Engineer: The target is the DNA-directed RNA polymerase subunit omega from Trichlorobacter lovleyi: MARVTVEDCLEKVDNRFMLVMMASKRVKQLYKGAKPLIDPKNNRHVVTSLREIAAGKLSAELSSKRSA

The starting design is a 94-residue minibinder: SEEERERRRVRKEVRKKLRKLRKAARKAASPREARRVLRRVRRILRELRKSKSPRIRYWADVFPELAEILKPEPSPIEQAAQAISLLEFLINSQ

Predicted structure:
């Protein structure tokens, strides 16, 4: 299941290390109480973050626009 | 705050260890030497899981899941380099 999600993410982000960086940033936000942008379905934060990226809910442009 | 001071102290300590580990990883000529570097990374993670900072403990707990996103079947040399880079990124991002 997580392997398929990573493959879907790679259609949006074609660099695995960049994908890890995006997922890491989102996991931190979820840890701090941010609301998931998709139905998490009892998934852990890393899987939820990957699903958000695969669904196009998190882009590099959107992430940088959120800066405090 | 006391927790922010703890996180800064841990970051500095881990950065020093990672600098040495990156040099060792570059010199690793065999899978055995690369696995030795990986064991040292794992030791650092074990120490981080005991940190007084909940945020640091959380990062140490999710590290393996994040590492799985990288390369699905890395060689030991590739795995050592990836693990060091990921740990450095995470410790600098807190």
């Amino acid at each position: 299941m997580a392997r398929v999600t990573v493959e879907d993410c790679l259609e949006k982000v074609d660099n695995r290390f960049m994908l890890v960086m995006m997922a890491s940033k989102r996991v931190k936000q979820l840890y701090k109480g941010a609301k998931p942008l998709i139905d998490p379905k009892n998934n852990r934060h890393v899987v939820t973050s990957l699903r958000e990226i695969a669904a196009g809910k998190l882009s590099a442009e959107l992430s940088s626009k959120r800066s405090a | 705050s006391e927790e922010e001071r703890e996180r800064r102290r841990v970051r500095k300590e881990v950065r020093k260890k990672l600098r040495k580990l990156r040099k060792a990883a570059r010199k690793a000529a065999s899978p055995r030497e690369a696995r030795r570097v990986l064991r040292r990374v794992r030791r650092i993670l074990r120490e981080l899981r005991k940190s007084k900072s909940p945020r640091i403990r959380y990062w140490a707990d999710v590290f393996p899941e994040l590492a799985e996103i990288l390369k699905p079947e890395p060689s030991p040399i590739e795995q050592a380099a990836q693990a060091i880079s990921l740990l450095e990124f995470l410790i600098n991002s807190q």

Where do they meet?

Analyst: On a mostly helical target surface, where nonpolar Phe17, Val20, Met21, Val27, Tyr31 and Val46 lie among positively charged Arg16, Lys28, Lys32 and Arg44. The binder presents its third and fourth helices. Every structure and binding outcome here is computed, not measured.

Engineer: How do binder substitutions Leu70 to Arg and Leu86 to Lys compare with the start?

Analyst: They probably underperform it by far. Leu70, in helix 3, rests against target Phe17 and Val20, while Leu86, in helix 4, grazes Val20. The variant has no reliable pose, plausibly because charges suit this nonpolar patch poorly.

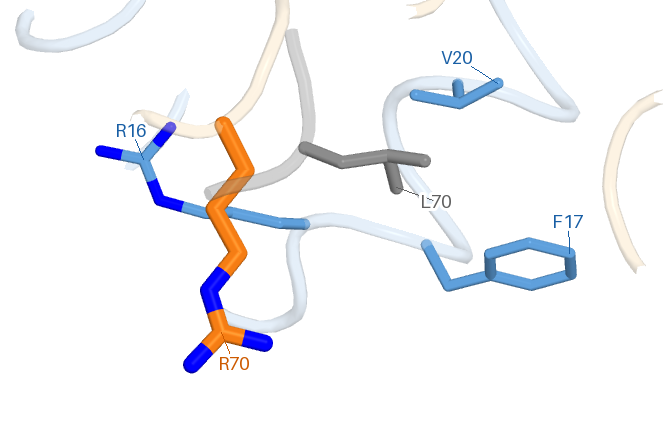
Leu70 to Arg, overlaid on the earlier pose near target Arg16, Phe17 and Val20, with the old side chain gray, the new orange and target residues blue. Throughout, dashed lines are the polar contacts of just the one model drawn; the text follows the consensus of the predictions, so the two can differ.

Engineer: True or false: Glu65 to Gln with Leu90 to Lys would cost binding.

Analyst: True, predicted binding drops. Glu65, in helix 3, forms a salt bridge with target Arg44. Neutral Gln loses it, keeping only target Val46, and binder Asp61 loses its bridge too. Position 90, in helix 4, gives up a faint touch on target Ser24. Lost charge pairing may explain the drop.

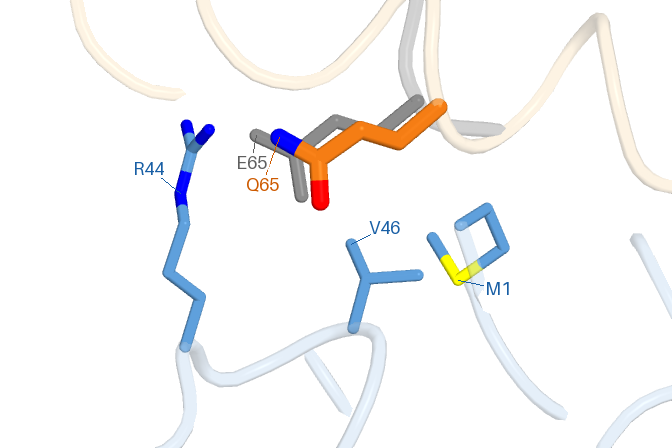
Glu65 to Gln, with target Met1, Arg44 and Val46.

Engineer: Give me a call on Phe63 to Ala with Pro72 to Gly: keep, cut, or indifferent?

Analyst: Cut; modelled binding worsens. Position 63, in helix 3, has no steady target contact either way, and the loop's Pro72 only brushes target Arg16, which Gly leaves. Contacts explain little here; the binder's own fold may suffer.

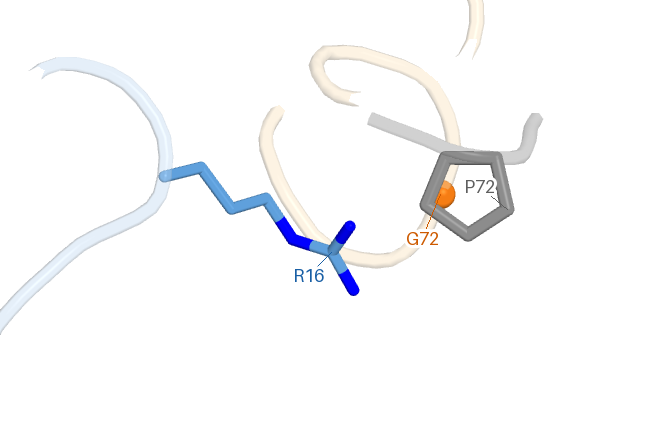
Pro72 to Gly, beside target Arg16.

Engineer: True or false: Trp59 to Phe with Ser85 to Arg makes a weaker binder.

Analyst: False, it is predicted to be stronger, and becomes the best design so far. In helix 3, the smaller Phe59 keeps target Lys28 but leaves Ser24. In helix 4, Arg85 reaches target Phe17, which Ser did not. That may outweigh losing binder Tyr58's hydrogen bond to target His45 and Asp61's salt bridge, though neither substitution is isolated.

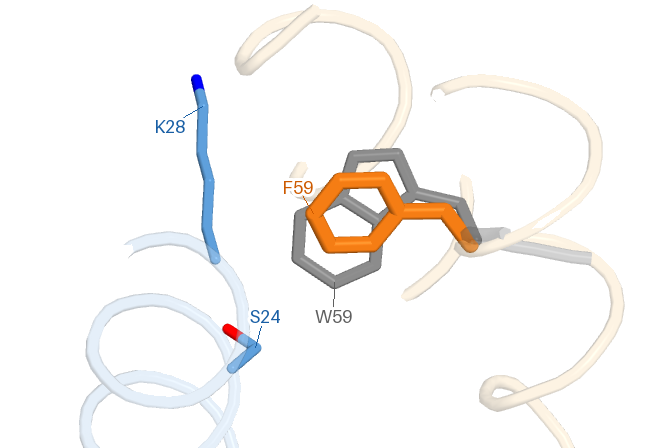
Trp59 to Phe, with target Ser24 and Lys28.

Engineer: On that design, label Ile69 to Leu with Arg85 to Lys as gain, loss, or neutral.

Analyst: A predicted loss. Ile69, in helix 3, nestles against target Leu19, Val20 and Leu50. Leu keeps the backbone hydrogen bond to target Arg16 but misses Leu19, so branching may matter. Lys85 still meets target Phe17, though without arginine's flat end.

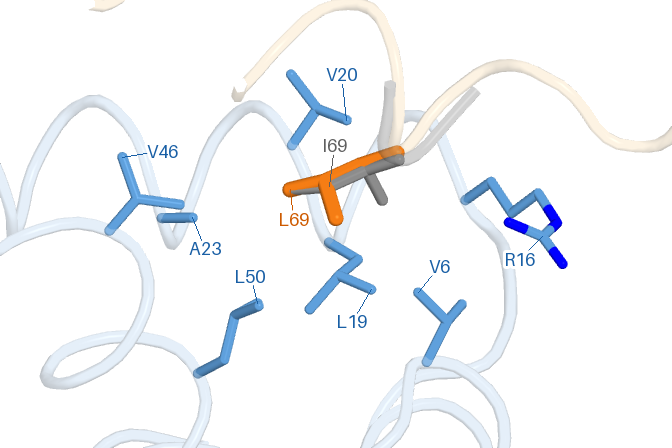
Ile69 to Leu, among target Arg16, Leu19, Val20 and Leu50.

Engineer: Evaluate Leu70 to Ala with Arg85 to His against the best design so far.

Analyst: It probably underperforms. Ala70 only skims target Arg16 and Val20, and His85 has no steady contact. Both withdraw from target Phe17, suggesting that reach matters, and binder Gln82's new contact there apparently cannot compensate.

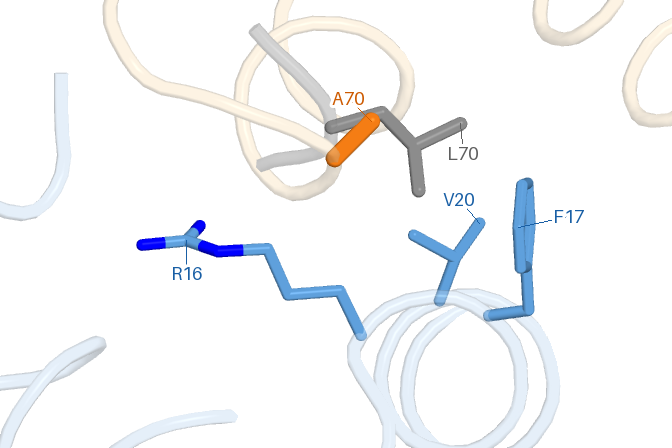
Leu70 to Ala, with target Arg16, Phe17 and Val20.

Engineer: True or false: Glu65 to Tyr with Phe89 to Met would cost binding.

Analyst: True, and the predicted loss is large. Tyr cannot supply Glu65's charge to target Arg44, and Met replaces the helix 4 ring lying against target Met21. With no dependable pose, the cause stays uncertain.

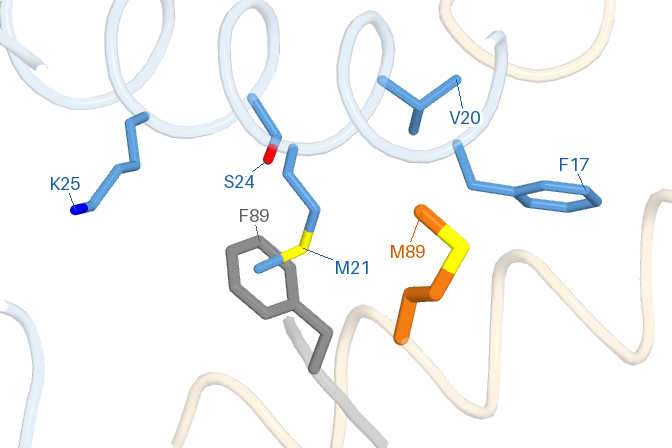
Phe89 to Met, near target Val20, Met21 and Ser24.

Engineer: Keep, cut, or indifferent on Glu65 to Arg with Glu68 to Thr?

Analyst: Cut; computed binding worsens sharply. Arg65 retains target Val46 but loses the salt bridge, and its positive charge may repel target Arg44. Nearby in helix 3, Thr68 drops Glu68's contact with target Met1.

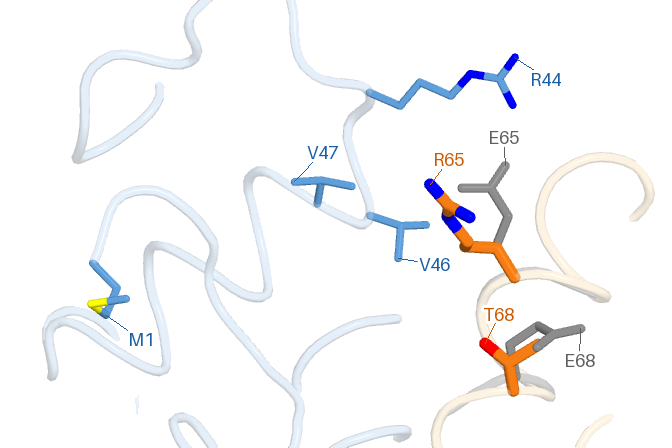
Glu65 to Arg and Glu68 to Thr, with target Met1, Arg44 and Val46.

Engineer: True or false: Pro72 to Gly with Phe89 to Met weakens the binder.

Analyst: False; predicted binding barely shifts, so the best design so far stands. Gly72 loosens contact with target Arg16, while Met89 preserves nonpolar contact with target Met21. That points toward Ala63 and Tyr65 as the likelier problems in the earlier pairings.

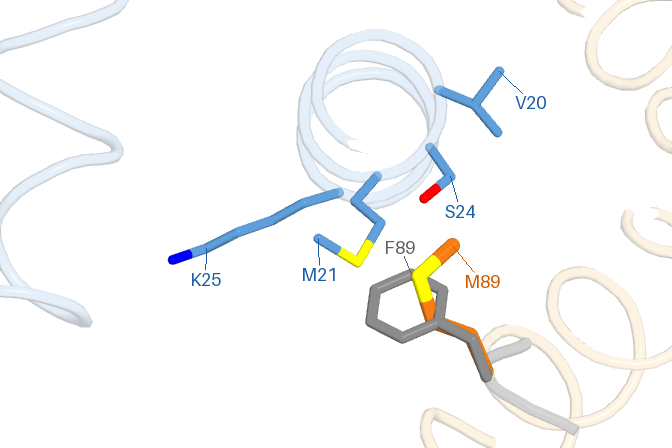
Phe89 to Met, with target Met21, Ser24 and Lys25.

Engineer: Label Glu68 to Asp with Leu70 to Met.

Analyst: Neutral in the model, and not carried forward. The shorter Asp68 loses target Met1, so that contact looks dispensable. Met70 covers target Phe17 and Val20 as Leu does, consistent with a need for nonpolar bulk.

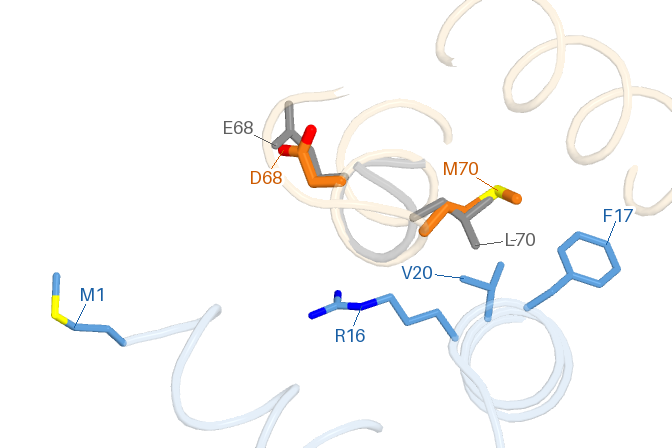
Leu70 to Met and Glu68 to Asp, with target Met1, Phe17 and Val20.

Engineer: How does Pro54 to Lys with Phe89 to Asp compare?

Analyst: It probably underperforms the best design so far. Position 54, in helix 3, just grazes target Tyr31 either way. Asp89 still meets target Met21, but a charged group is likely a poor partner for that greasy side chain.

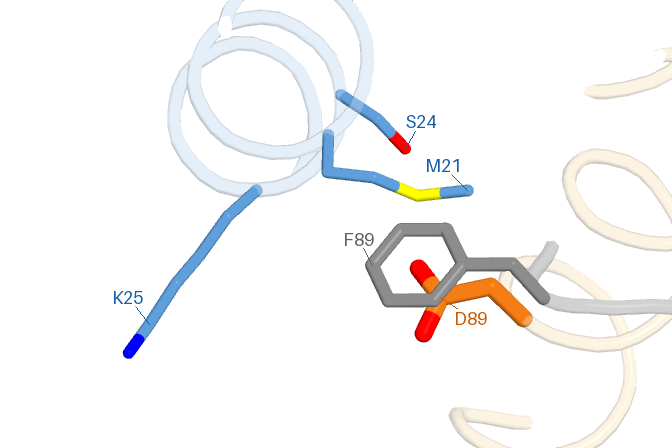
Phe89 to Asp, beside target Met21, Ser24 and Lys25.

Engineer: True or false: Tyr58 to Ile with Phe89 to Asp would cost binding.

Analyst: True, a great deal is predicted to go. Tyr58, in helix 3, lies against target Val27 and Tyr31, and Phe89 against Met21. With both rings gone, no trustworthy pose emerges. The fall exceeds the previous Asp89 variant's, suggesting Tyr58 contributes.

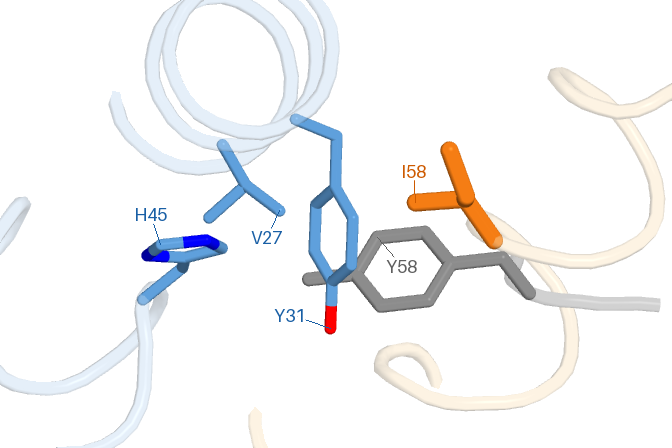
Tyr58 to Ile, near target Val27, Tyr31 and His45.

Engineer: Your call on Arg55 to Thr with Glu65 to Met?

Analyst: Cut; expected binding worsens. In helix 3, Thr55 removes a positive charge near target Lys28 and Lys32, but nearly loses Arg55's contact with target Tyr31. Met65 keeps target Val46 without bridging to Arg44. Those losses may outweigh any relief from repulsion.

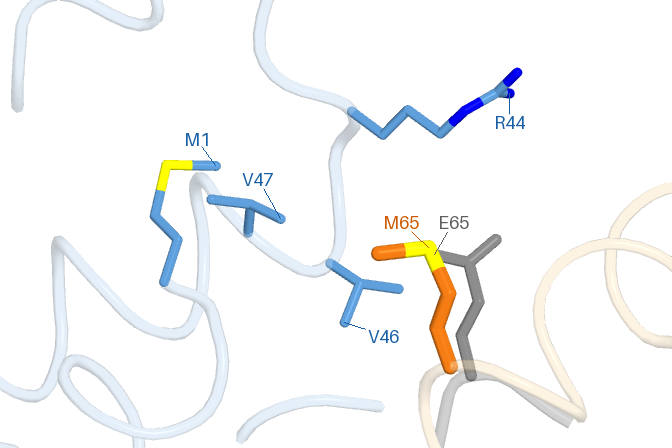
Glu65 to Met, with target Arg44, Val46 and Val47.

Engineer: True or false: Phe59 to Asp with Glu65 to Val makes a weaker binder.

Analyst: True, much weaker by prediction. Asp59 trades ring packing on target Lys28 for a salt bridge, while Val65 holds target Val46 but loses Arg44. The new charge pair apparently cannot replace the ring and the old bridge together.

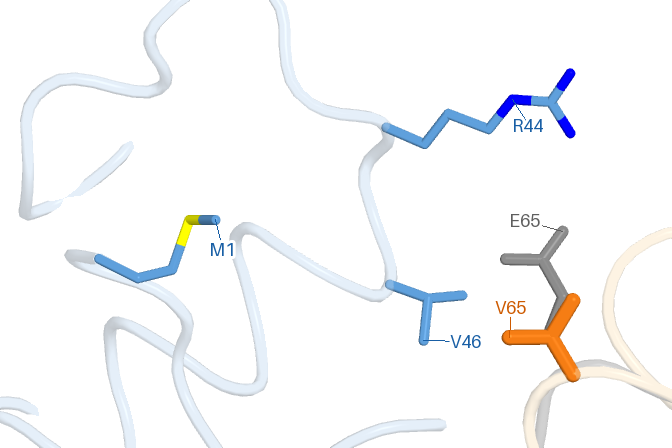
Glu65 to Val, with target Met1, Arg44 and Val46.

Engineer: Gain, loss, or neutral for Glu65 to Trp with Leu66 to Tyr?

Analyst: A computed loss. Trp65 meets target Val46 and Val47. Its neighbor Tyr66 adds target Val20 and Ala23 to Leu's contacts with Ser24 and Val46. The Arg44 bridge disappears again, however, and wider contact seemingly does not repay it.

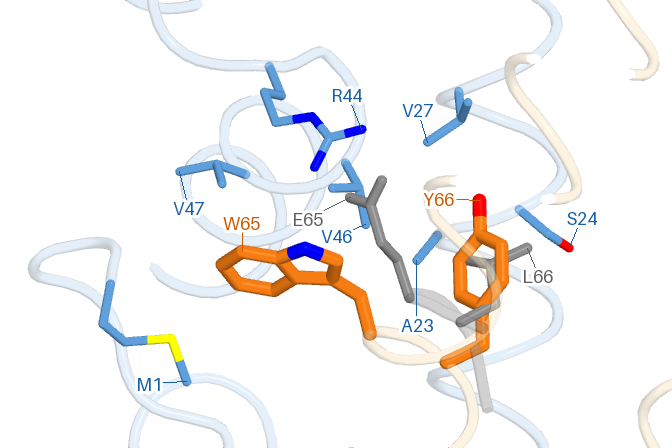
Leu66 to Tyr and Glu65 to Trp, with target Ala23, Ser24, Arg44, Val46 and Val47.

Engineer: Evaluate Leu18 to Glu with Ser93 to Asp.

Analyst: It probably outperforms, and becomes the best design so far. Position 18, in helix 1, has no steady target contact before or after. In the terminal loop, Asp93 gives up Ser's hydrogen bond to the backbone at target Lys28 and brushes Lys32. Binder Phe59 gains target Val27 and Tyr31, Tyr58 leaves Val27, Gln82 gains Phe17, and Arg55 no longer crowds the lysines. Added negative charge may suit this positive surface, but neither substitution can claim the credit alone.

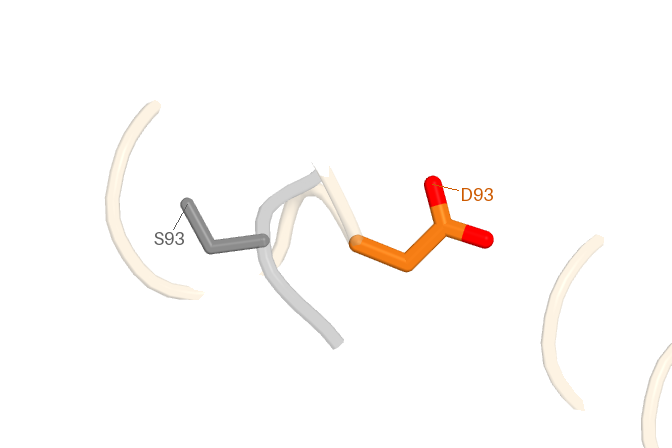
Ser93 to Asp, with the old binder overlaid on the new pose and no target residue near enough to draw.

Engineer: True or false: Gln82 to Gly with Phe89 to Asp would cost that design binding.

Analyst: True, with a large predicted loss. In helix 4, Gly82 retains little of Gln's contact with target Phe17. Phe89 now spans target Met21, Ser24, Lys25 and Lys28; Asp hydrogen-bonds to Ser24 and keeps a backbone bond with Lys28, but loses that packing. Reduced nonpolar coverage is a likely cause, and glycine may also loosen the helix.

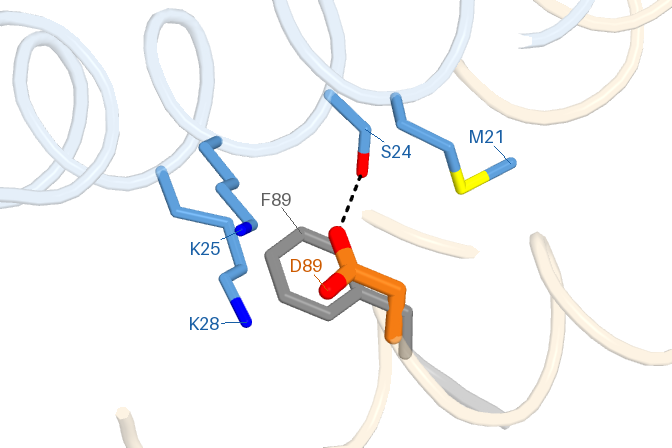
Phe89 to Asp, with target Met21, Ser24, Lys25 and Lys28.

Engineer: Which design is best overall?

Analyst: The one carrying Leu18 to Glu, Trp59 to Phe, Ser85 to Arg and Ser93 to Asp. It is predicted to bind far better than the start, with a confidently modelled interface: SEEERERRRVRKEVRKKERKLRKAARKAASPREARRVLRRVRRILRELRKSKSPRIRYFADVFPELAEILKPEPSPIEQAAQAIRLLEFLINDQ

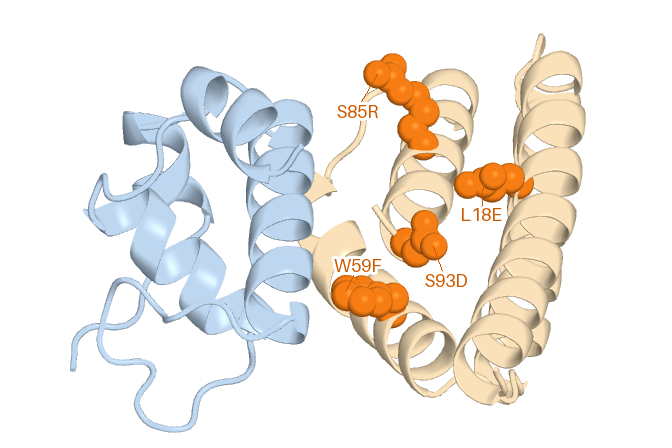
The final complex, with the target pale blue, the binder pale orange and changed side chains as orange spheres.

Engineer: What does this target want from a binder?

Analyst: The predictions favor nonpolar packing with a well-placed acid. On binder helix 3, that means rings at 58 and 59 around target Tyr31, Leu66 against Val46, Ile69 against Leu19, Val20 and Leu50, and Leu or Met at 70 over Phe17 and Val20. Binder Glu65 pairs with target Arg44, and every variant replacing it fares worse.

On helix 4, they favor Arg85 reaching target Phe17, and Phe89 over target Met21, with Met tolerated in an earlier design. Acids at binder positions 18 and 93 are favored together.

They disfavor charge at 70 and 86 together, Asp at 59 or 89, and shrinking the side chains that cover target Phe17. Since all substitutions come in pairs, these preferences for individual positions remain inferences.